Mutational analysis of an antibody Fv directed against a DUF4031 domain-containing protein

The target was a DUF4031 domain-containing protein, possibly represented by a single domain. Its site was largely helical, with adjoining strands and loops, and combined nonpolar patches with several arginines and glutamates. All structures and binding outcomes below were computed predictions, and none was tested experimentally.

Target sequence: MTVYIDPPTWPGHGRMWSHLVSDVSFEELHAFAASIGCPLRAFERDHYDVPEARYADAVRAGAREVGSKEIVRRITEAGLRRPKGRPAPPDVGRSALP

Starting Fv: VH: QVQLQESGPGLVKPSETLSLTCTVSGGSVSSSDDTWGWIRQPPGKGLEWIGSILGGEIPLYNPSLKSRVTISVDTSKNQFSLKMNSMTAADTAVYYCARNGGWDDESPESGSGKGLDYWGQGTLVTVSS VL: QSALTQPPSVSGAPGQRVAISCTGSSANIGLRHFVHWYQQLPRTAPKLLIYGSSNRPSGVPDRFSGSQSGTSASLVITGLQPEDEADYFCQSFDLSIIAQVFGTGTKVTVL

Co-folded model of the target and the binder:
């Protein structure tokens, strides 16, 4: 029933990043991300990549701050975990769900 | 710089399907940075979000309308469209298309959740026999 | 159906201050989701006036300001002018229904 984000400690492309997830559904995650302006381009398998500059926006909008291990635990327990290197079946035009 | 223009019939008979198209210029409907939406306003009343399509790929719908609404994209014409089945008199409204821009991957500090920052002029759809 | 409640109307004389409330719930404004405000002049499309609860787009005068606290948001117009006579709508995201929701709308009358 909620959305979670970890601290922006993951380096990439000259920035630091967080992971935004839902433990309810990808529909909730996509809708929440859209509500804060997080583009679909940032969606990767089971999460959105949120840059450090926008971390406060996500927290302000109601994402709960948790550690990265808790992110993985929560989405695994919800059945939403899509590990890297496992291809998802194609079922929509652009995005294979992670 | 982005411009949106609604087109479609202004009159729809009860029980029929409304089909509207929004033509976009100065931007791309398939951009994964943007969300494209439909909003309606019955005469003299407030605004209701119908649905949106994220990055030209993932539709999100108002749950009160979800069973009869479809939003789709035609990238070759740079358009996105609304179909709404089973129209009734209660569906008489001005229909708007709009954009909700997201932040830019290359400059994430400059793009923001800006709300519906570009709107079409709106088109009145009357449901009458 | 709207999840956000606004007063139906407010009025003020030129130069005065008016405030428009937008009251939501724990599922939208109370989760600190952003509140956007739109101005709709007669017979025109809505125009984005305030985004992210308190930010003004380019071209919007600084006499318009927005704020958010608890389950409510507020739009304030200072130095009210005749061209401010319009309908004003707030908008937020509601997580409980996974939908964008608008306020009921407020007509501002300049006396």
């Amino acid at each position: 029933m909620t959305v979670y984000i970890d601290p922006p400690t993951w380096p990439g492309h000259g920035r630091m990043w967080s992971h935004l997830v839902s433990d309810v559904s990808f529909e909730e995650l996509h809708a929440f991300a859209a509500s804060i302006g997080c583009p679909l381009r940032a969606f990767e398998r089971d999460h959105y990549d949120v840059p450090e500059a926008r971390y406060a926006d996500a927290v302000r909008a109601g994402a709960r701050e948790v550690g990265s291990k808790e992110i993985v635990r929560r989405i695994t327990e919800a059945g939403l975990r899509r590990p890297k290197g496992r291809p998802a079946p194609p079922d929509v035009g652009r995005s294979a769900l992670p | 710089q982005v411009q949106l223009q609604e087109s479609g019939p202004g009159l729809v008979k009860p029980s029929e399907t409304l089909s509207l198209t929004c033509t976009v210029s100065g931007g791309s409907v398939s951009s994964s940075d943007d969300t494209w939406g439909w909003i309606r306003q019955p005469p003299g009343k407030g605004l209701e979000w119908i649905g949106s399509i994220l990055g030209g790929e993932i539709p999100l719908y108002n749950p009160s309308l979800k069973s009869r609404v479809t939003i789709s994209v035609d990238t070759s014409k740079n358009q996105f469209s609304l179909k709404m089945n089973s129209m009734t008199a209660a569906d008489t409204a001005v229909y708007y298309c709009a954009r909700n821009g997201g932040w830019d991957d290359e400059s994430p500090e400059s793009g923001s959740g800006k709300g519906l920052d570009y709107w079409g002029q709106g088109t009145l759809v009357t449901v009458s026999s | 159906q709207s999840a956000l409640t606004q007063p139906p109307s407010v009025s003020g004389a030129p130069g005065q201050r008016v405030a428009i409330s937008c009251t939501g719930s724990s599922a939208n404004i109370g989760l600190r989701h952003f509140v956007h405000w739109y101005q709709q002049l007669p017979r025109t499309a809505p125009k984005l006036l305030i985004y992210g609860s308190s930010n003004r787009p380019s071209g919007v005068p600084d006499r318009f300001s927005g704020s958010q606290s608890g389950t409510s948001a507020s739009l304030v117009i200072t130095g009210l002018q005749p061209e401010d006579e319009a309908d004003y709508f707030c908008q937020s995201f509601d997580l409980s229904i996974i939908a964008q929701v608008f306020g009921t709308g407020t007509k501002v009358t300049v006396l």

Numbering is sequential along each chain and follows no antibody scheme. Antibody residues are labelled heavy or light, and all others belong to the target. Each mutant was built on, and compared with, the best design so far, termed the parent sequence.

The first mutant was heavy L54D+G111A. Heavy L54, in CDR-H2, lay against target H30 and A34, and the backbone of heavy G111, in CDR-H3, hydrogen-bonded to target R54. The mutant was predicted to bind far less strongly than the parent sequence. No reliable binding mode emerged. Burying a carboxylate on a mostly nonpolar patch was probably costly, although the two mutations could not be separated.

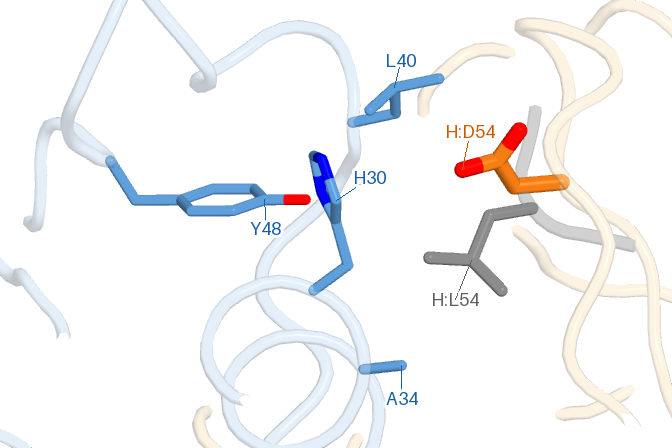
Heavy L54D overlaid on the parent pose near target H30, A34 and L40, with the old side chain gray, the new one orange and target residues blue. Dashes in these pictures mark polar contacts in a single prediction; a bond that most other predictions lack is treated as absent in the text.

In heavy I58L+L60R, the original isoleucine touched target H30 and L40, and the leucine touched A31. Against the parent sequence, this mutant tied on predicted affinity and was not retained. Heavy L58 kept the same partners while heavy R60 lay against target E27, suggesting some latitude here.

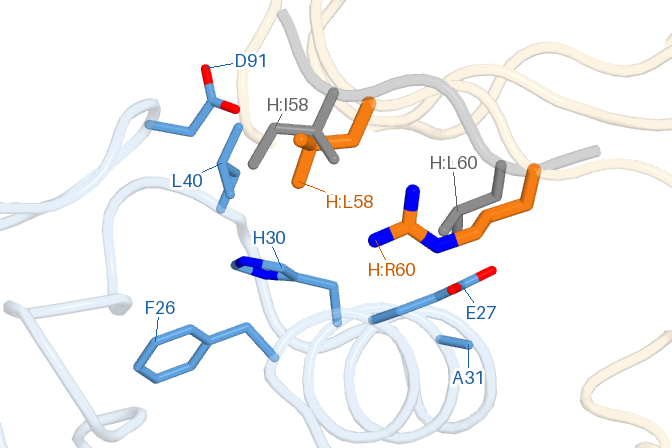
Heavy I58L+L60R near target E27, H30, A31 and L40.

Heavy L60I+S110K changed the same leucine beside target A31, along with a CDR-H3 serine that grazed R54. Its modelled binding paralleled that of the parent sequence, which was kept. The isoleucine still met A31, and the lysine bonded to R54 through its backbone, which needs no particular side chain.

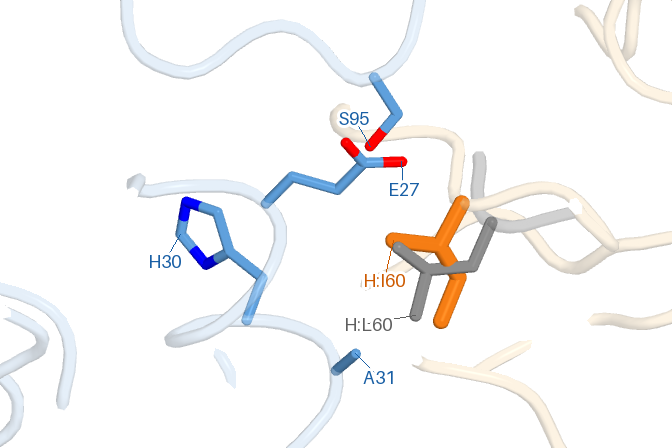
Heavy L60I near target E27, H30 and A31.

Light F93Y altered a CDR-L3 ring resting on target A31, F32 and S35. The mutant was predicted to bind more strongly and became the parent sequence. Tyrosine touched the same residues. Its hydroxyl may suit a partly exposed helix face, but no new hydrogen bond accounted for the gain.

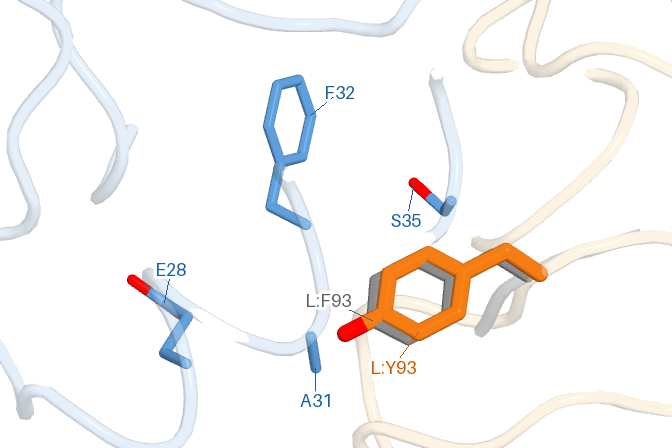
Light F93Y near target A31, F32 and S35.

Heavy G55L+S110T replaced a CDR-H2 glycine that brushed target L40 and the serine whose backbone now bonded to R54. Against the parent sequence, it lost heavily on predicted affinity. The complex could not be modelled with confidence. Leucine may have crowded L40 or strained a turn requiring glycine, though the threonine could have contributed.

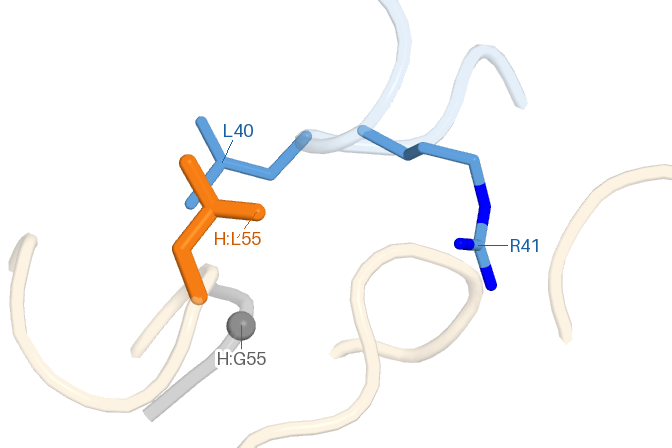
Heavy G55L overlaid on the parent pose near target L40 and R41.

Light L31I changed a CDR-L1 leucine in marginal contact with target R60, A61 and G62. Its computed binding fell short of the parent sequence. Isoleucine grazed only R60, but such faint contacts hardly explained the loss.

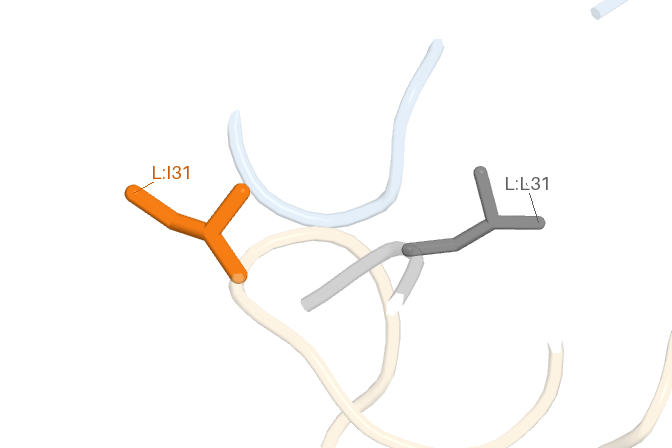
Light L31I with the parent overlaid on the mutant pose, and no target residue near enough to be drawn.

Heavy G55A+S107Q revisited the glycine near target L40 and replaced a serine that skimmed R15 and R54. The mutant was expected to bind less strongly than the parent sequence. Alanine packed against L40, whereas glutamine found no stable partner. Both losses involving heavy G55 were consistent with a need for glycine, but neither isolated it.

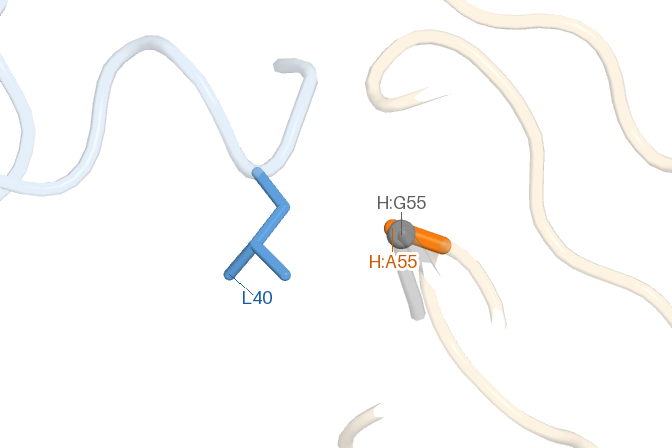
Heavy G55A beside target L40.

Heavy D33F replaced a CDR-H1 aspartate that formed a salt bridge with target R41. Against the parent sequence, it lost on predicted affinity. The ring lay against P39 and R41, but this packing apparently could not make up for the missing charge pair.

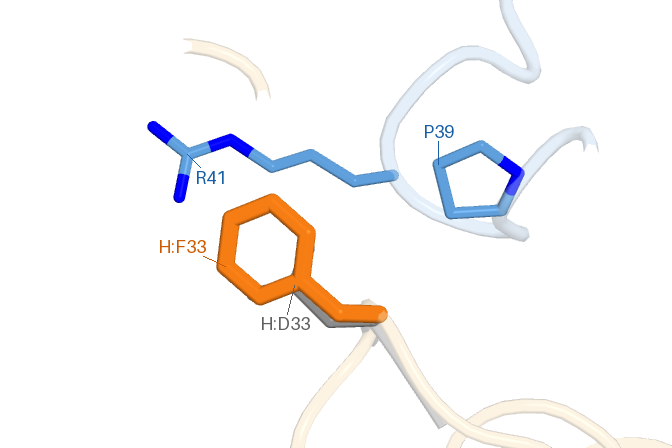
Heavy D33F near target P39 and R41.

Heavy G102S+G111P replaced two CDR-H3 glycines, the first barely reaching target G37 and the second R54 and D57. Its modelled binding outperformed the parent sequence, and both mutations were carried forward. Heavy S102 packed against P39, and the side chains of heavy S110 and S112 gained hydrogen bonds to R54. The proline itself hardly touched the target, so the pair may have acted by stiffening the loop in a favorable shape.

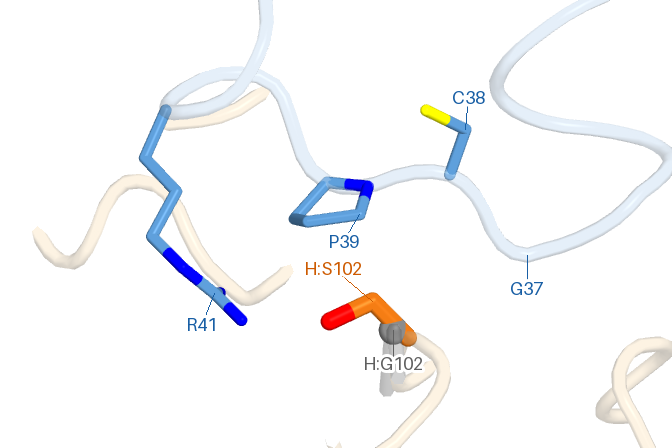
Heavy G102S near target G37, C38, P39 and R41.

Heavy S110Y was next combined with light L31I. The serine bonded to target R54 through both backbone and side chain, while the leucine skirted R60, A61 and G62. The mutant was predicted to bind far less strongly than the parent sequence. Tyrosine kept only the backbone bond, and heavy S112 also lost its bond to R54. This disruption may have compounded the penalty seen with light L31I alone.

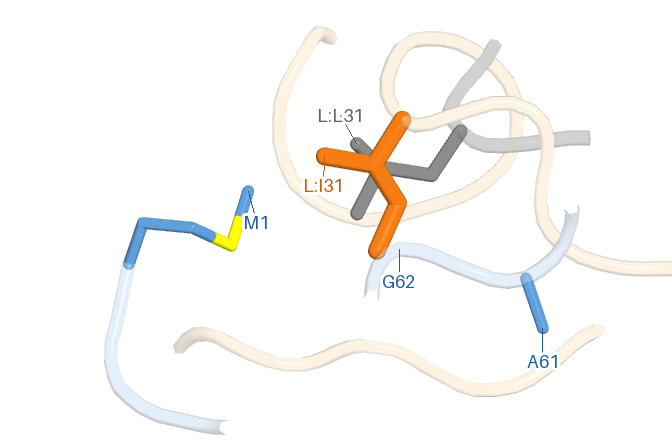
Light L31I near target M1, A61 and G62.

In heavy S32W+D105W, the CDR-H1 serine had touched target L40 and R41, with a main-chain bond to L40, and the CDR-H3 aspartate had a salt bridge to R41 and a backbone bond to R15. Against the parent sequence, the mutant lost on computed affinity. Heavy W32 reached target R94, and heavy W105 spread over W17, P39, P51 and P98. As with heavy D33F, added aromatic contact seemed a poor exchange for a salt bridge to R41, although either tryptophan could have been responsible.

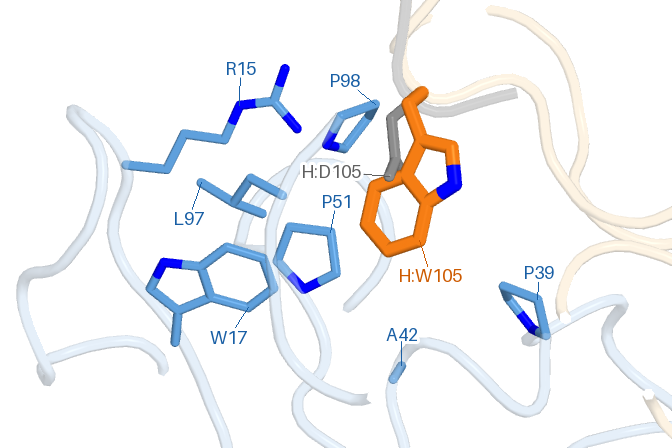
Heavy D105W near target R15, W17, P39, P51 and P98.

Light Y93E+I98H replaced the ring on target A31, F32 and S35 and an isoleucine against E28. Its predicted binding fell far below that of the parent sequence. Histidine hydrogen-bonded to E28, but glutamate retained only S35. Uncovering A31 and F32 while bringing negative charge to an acidic helix was the likely cause.

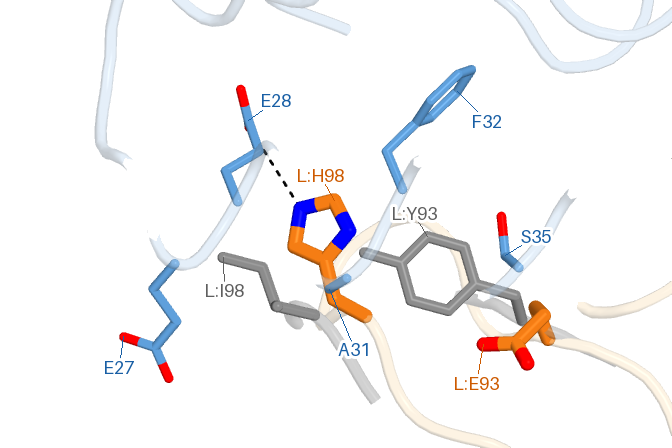
Light Y93E+I98H near target E28, A31, F32 and S35.

Light L31G removed the leucine side chain at the fringe of target R60, A61 and G62. The mutant was predicted to bind about as strongly as the parent sequence and was not adopted. Glycine still brushed A61 and G62. The leucine thus seemed dispensable, and the earlier isoleucine penalty may have reflected awkward branching near the backbone.

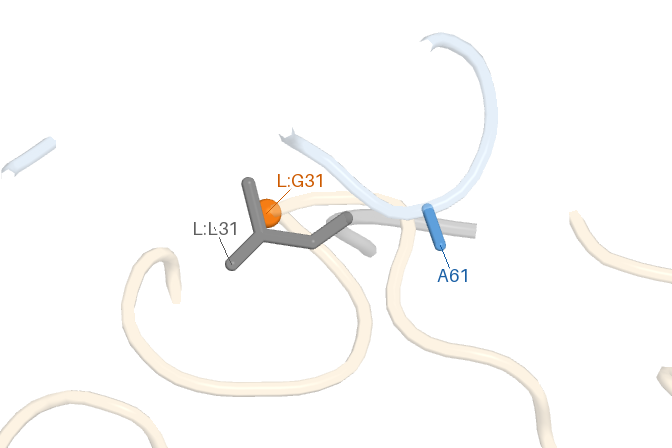
Light L31G beside target A61.

Heavy S32L was paired with light L95S, changing the serine against target L40 and R41 and a CDR-L3 leucine then touching M1. Against the parent sequence, the mutant won on predicted affinity, and both mutations were kept. Heavy L32 packed against L40 and R41 and formed main-chain bonds with both, while light S95 stayed on M1. Better nonpolar coverage of L40 was a plausible cause, but neither mutation was examined alone.

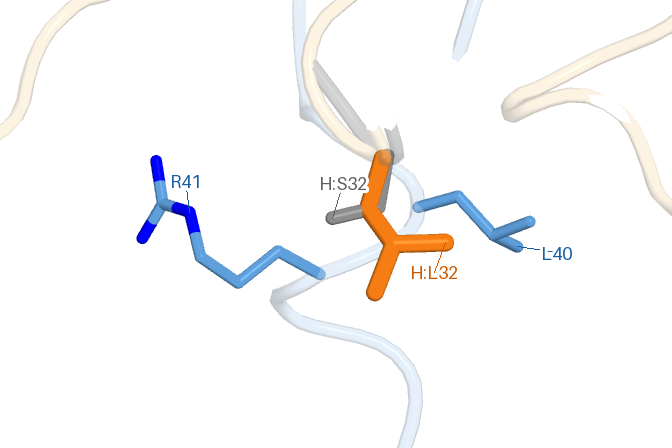
Heavy S32L near target L40 and R41.

Heavy D33F with light Y93N replaced both the aspartate paired with target R41 and the ring on A31, F32 and S35. Its modelled binding was far weaker than that of the parent sequence. Phenylalanine again met P39 and R41, and asparagine reached only S35. Since asparagine is neutral, losing the ring probably mattered regardless of charge.

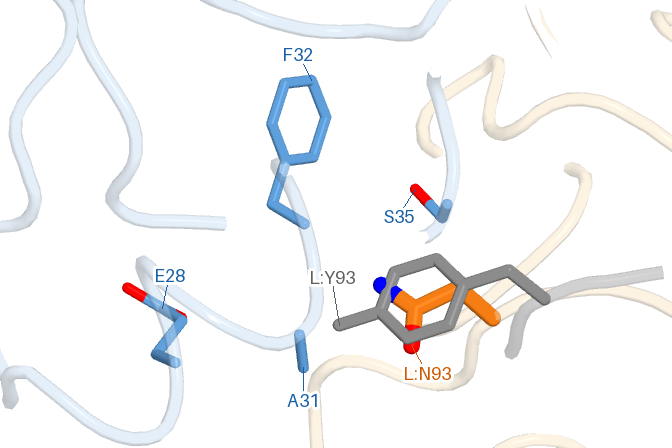
Light Y93N near target A31, F32 and S35.

Heavy S110V with light L31Y changed the serine bonded to target R54 and the leucine that now rested on M1. The mutant was expected to bind about as strongly as the parent sequence, which was retained. Valine kept the backbone bond, and tyrosine touched M1 and G62. The serine hydroxyl was therefore either dispensable or compensated for.

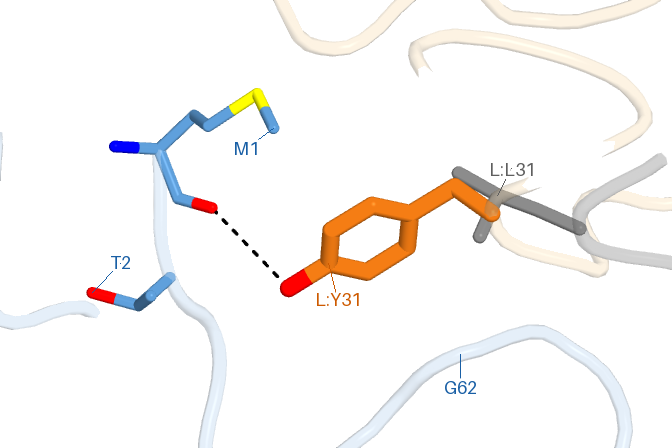
Light L31Y near target M1, T2 and G62.

Heavy L32G+S112Y replaced the leucine against target L40 and R41 and a serine hydrogen-bonded to R54 and D57. Against the parent sequence, it lost on predicted affinity. Glycine preserved the main-chain bonds but not the packing, and tyrosine exchanged the serine's hydrogen bonds for one to R60. Either change could have explained the decline.

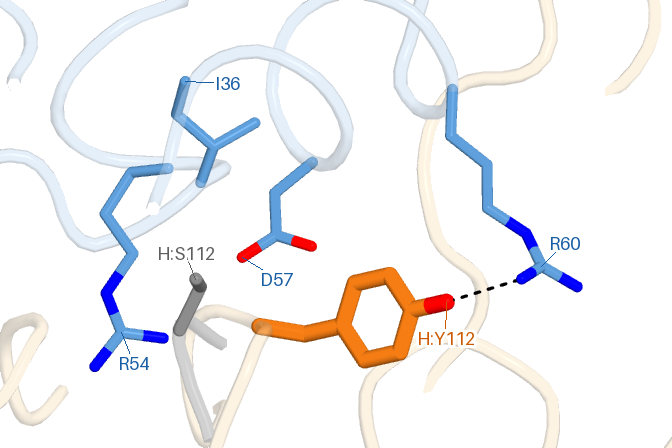
Heavy S112Y near target I36, R54, D57 and R60.

The best design overall carried heavy S32L+G102S+G111P and light F93Y+L95S. It was predicted to bind far better than the starting Fv, through a confidently modelled interface.

Final Fv: VH: QVQLQESGPGLVKPSETLSLTCTVSGGSVSSLDDTWGWIRQPPGKGLEWIGSILGGEIPLYNPSLKSRVTISVDTSKNQFSLKMNSMTAADTAVYYCARNGSWDDESPESPSGKGLDYWGQGTLVTVSS VL: QSALTQPPSVSGAPGQRVAISCTGSSANIGLRHFVHWYQQLPRTAPKLLIYGSSNRPSGVPDRFSGSQSGTSASLVITGLQPEDEADYFCQSYDSSIIAQVFGTGTKVTVL

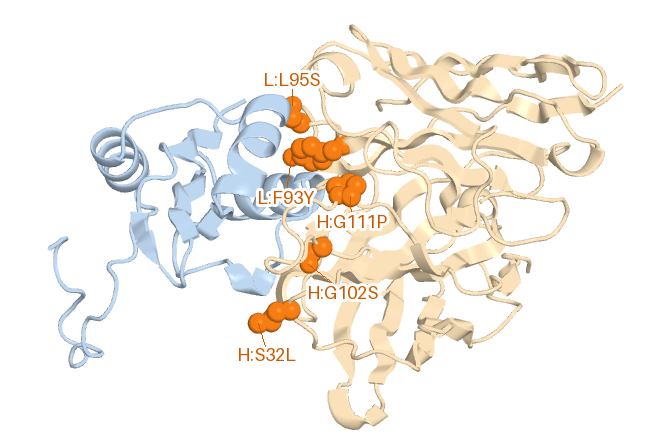
The final complex, with the target pale blue, the Fv pale orange and side chains differing from the start shown as orange spheres.

Taken together, the predictions favored an aromatic ring, preferably tyrosine, at light 93 over target A31, F32 and S35, and aspartates at heavy 33 and probably 105 to pair with R41. They also favored leucine at heavy 32 against L40, nonpolar packing from heavy 54 on H30 and A34, and a CDR-H3 with S102 and P111 that presented small hydrogen-bonding side chains to R54 and D57, although this evidence came from paired mutations. Heavy W103, which spanned target I36 to P39, V50, P51 and R54, appeared central but was never varied. Heavy 58 and 60 allowed some variation, as did light 31, though not isoleucine. The changes to avoid, on these predictions, were nonaromatic polar residues at light 93, aromatics in place of the R41 salt bridges and, less certainly, a charge at heavy 54 or any side chain at heavy 55.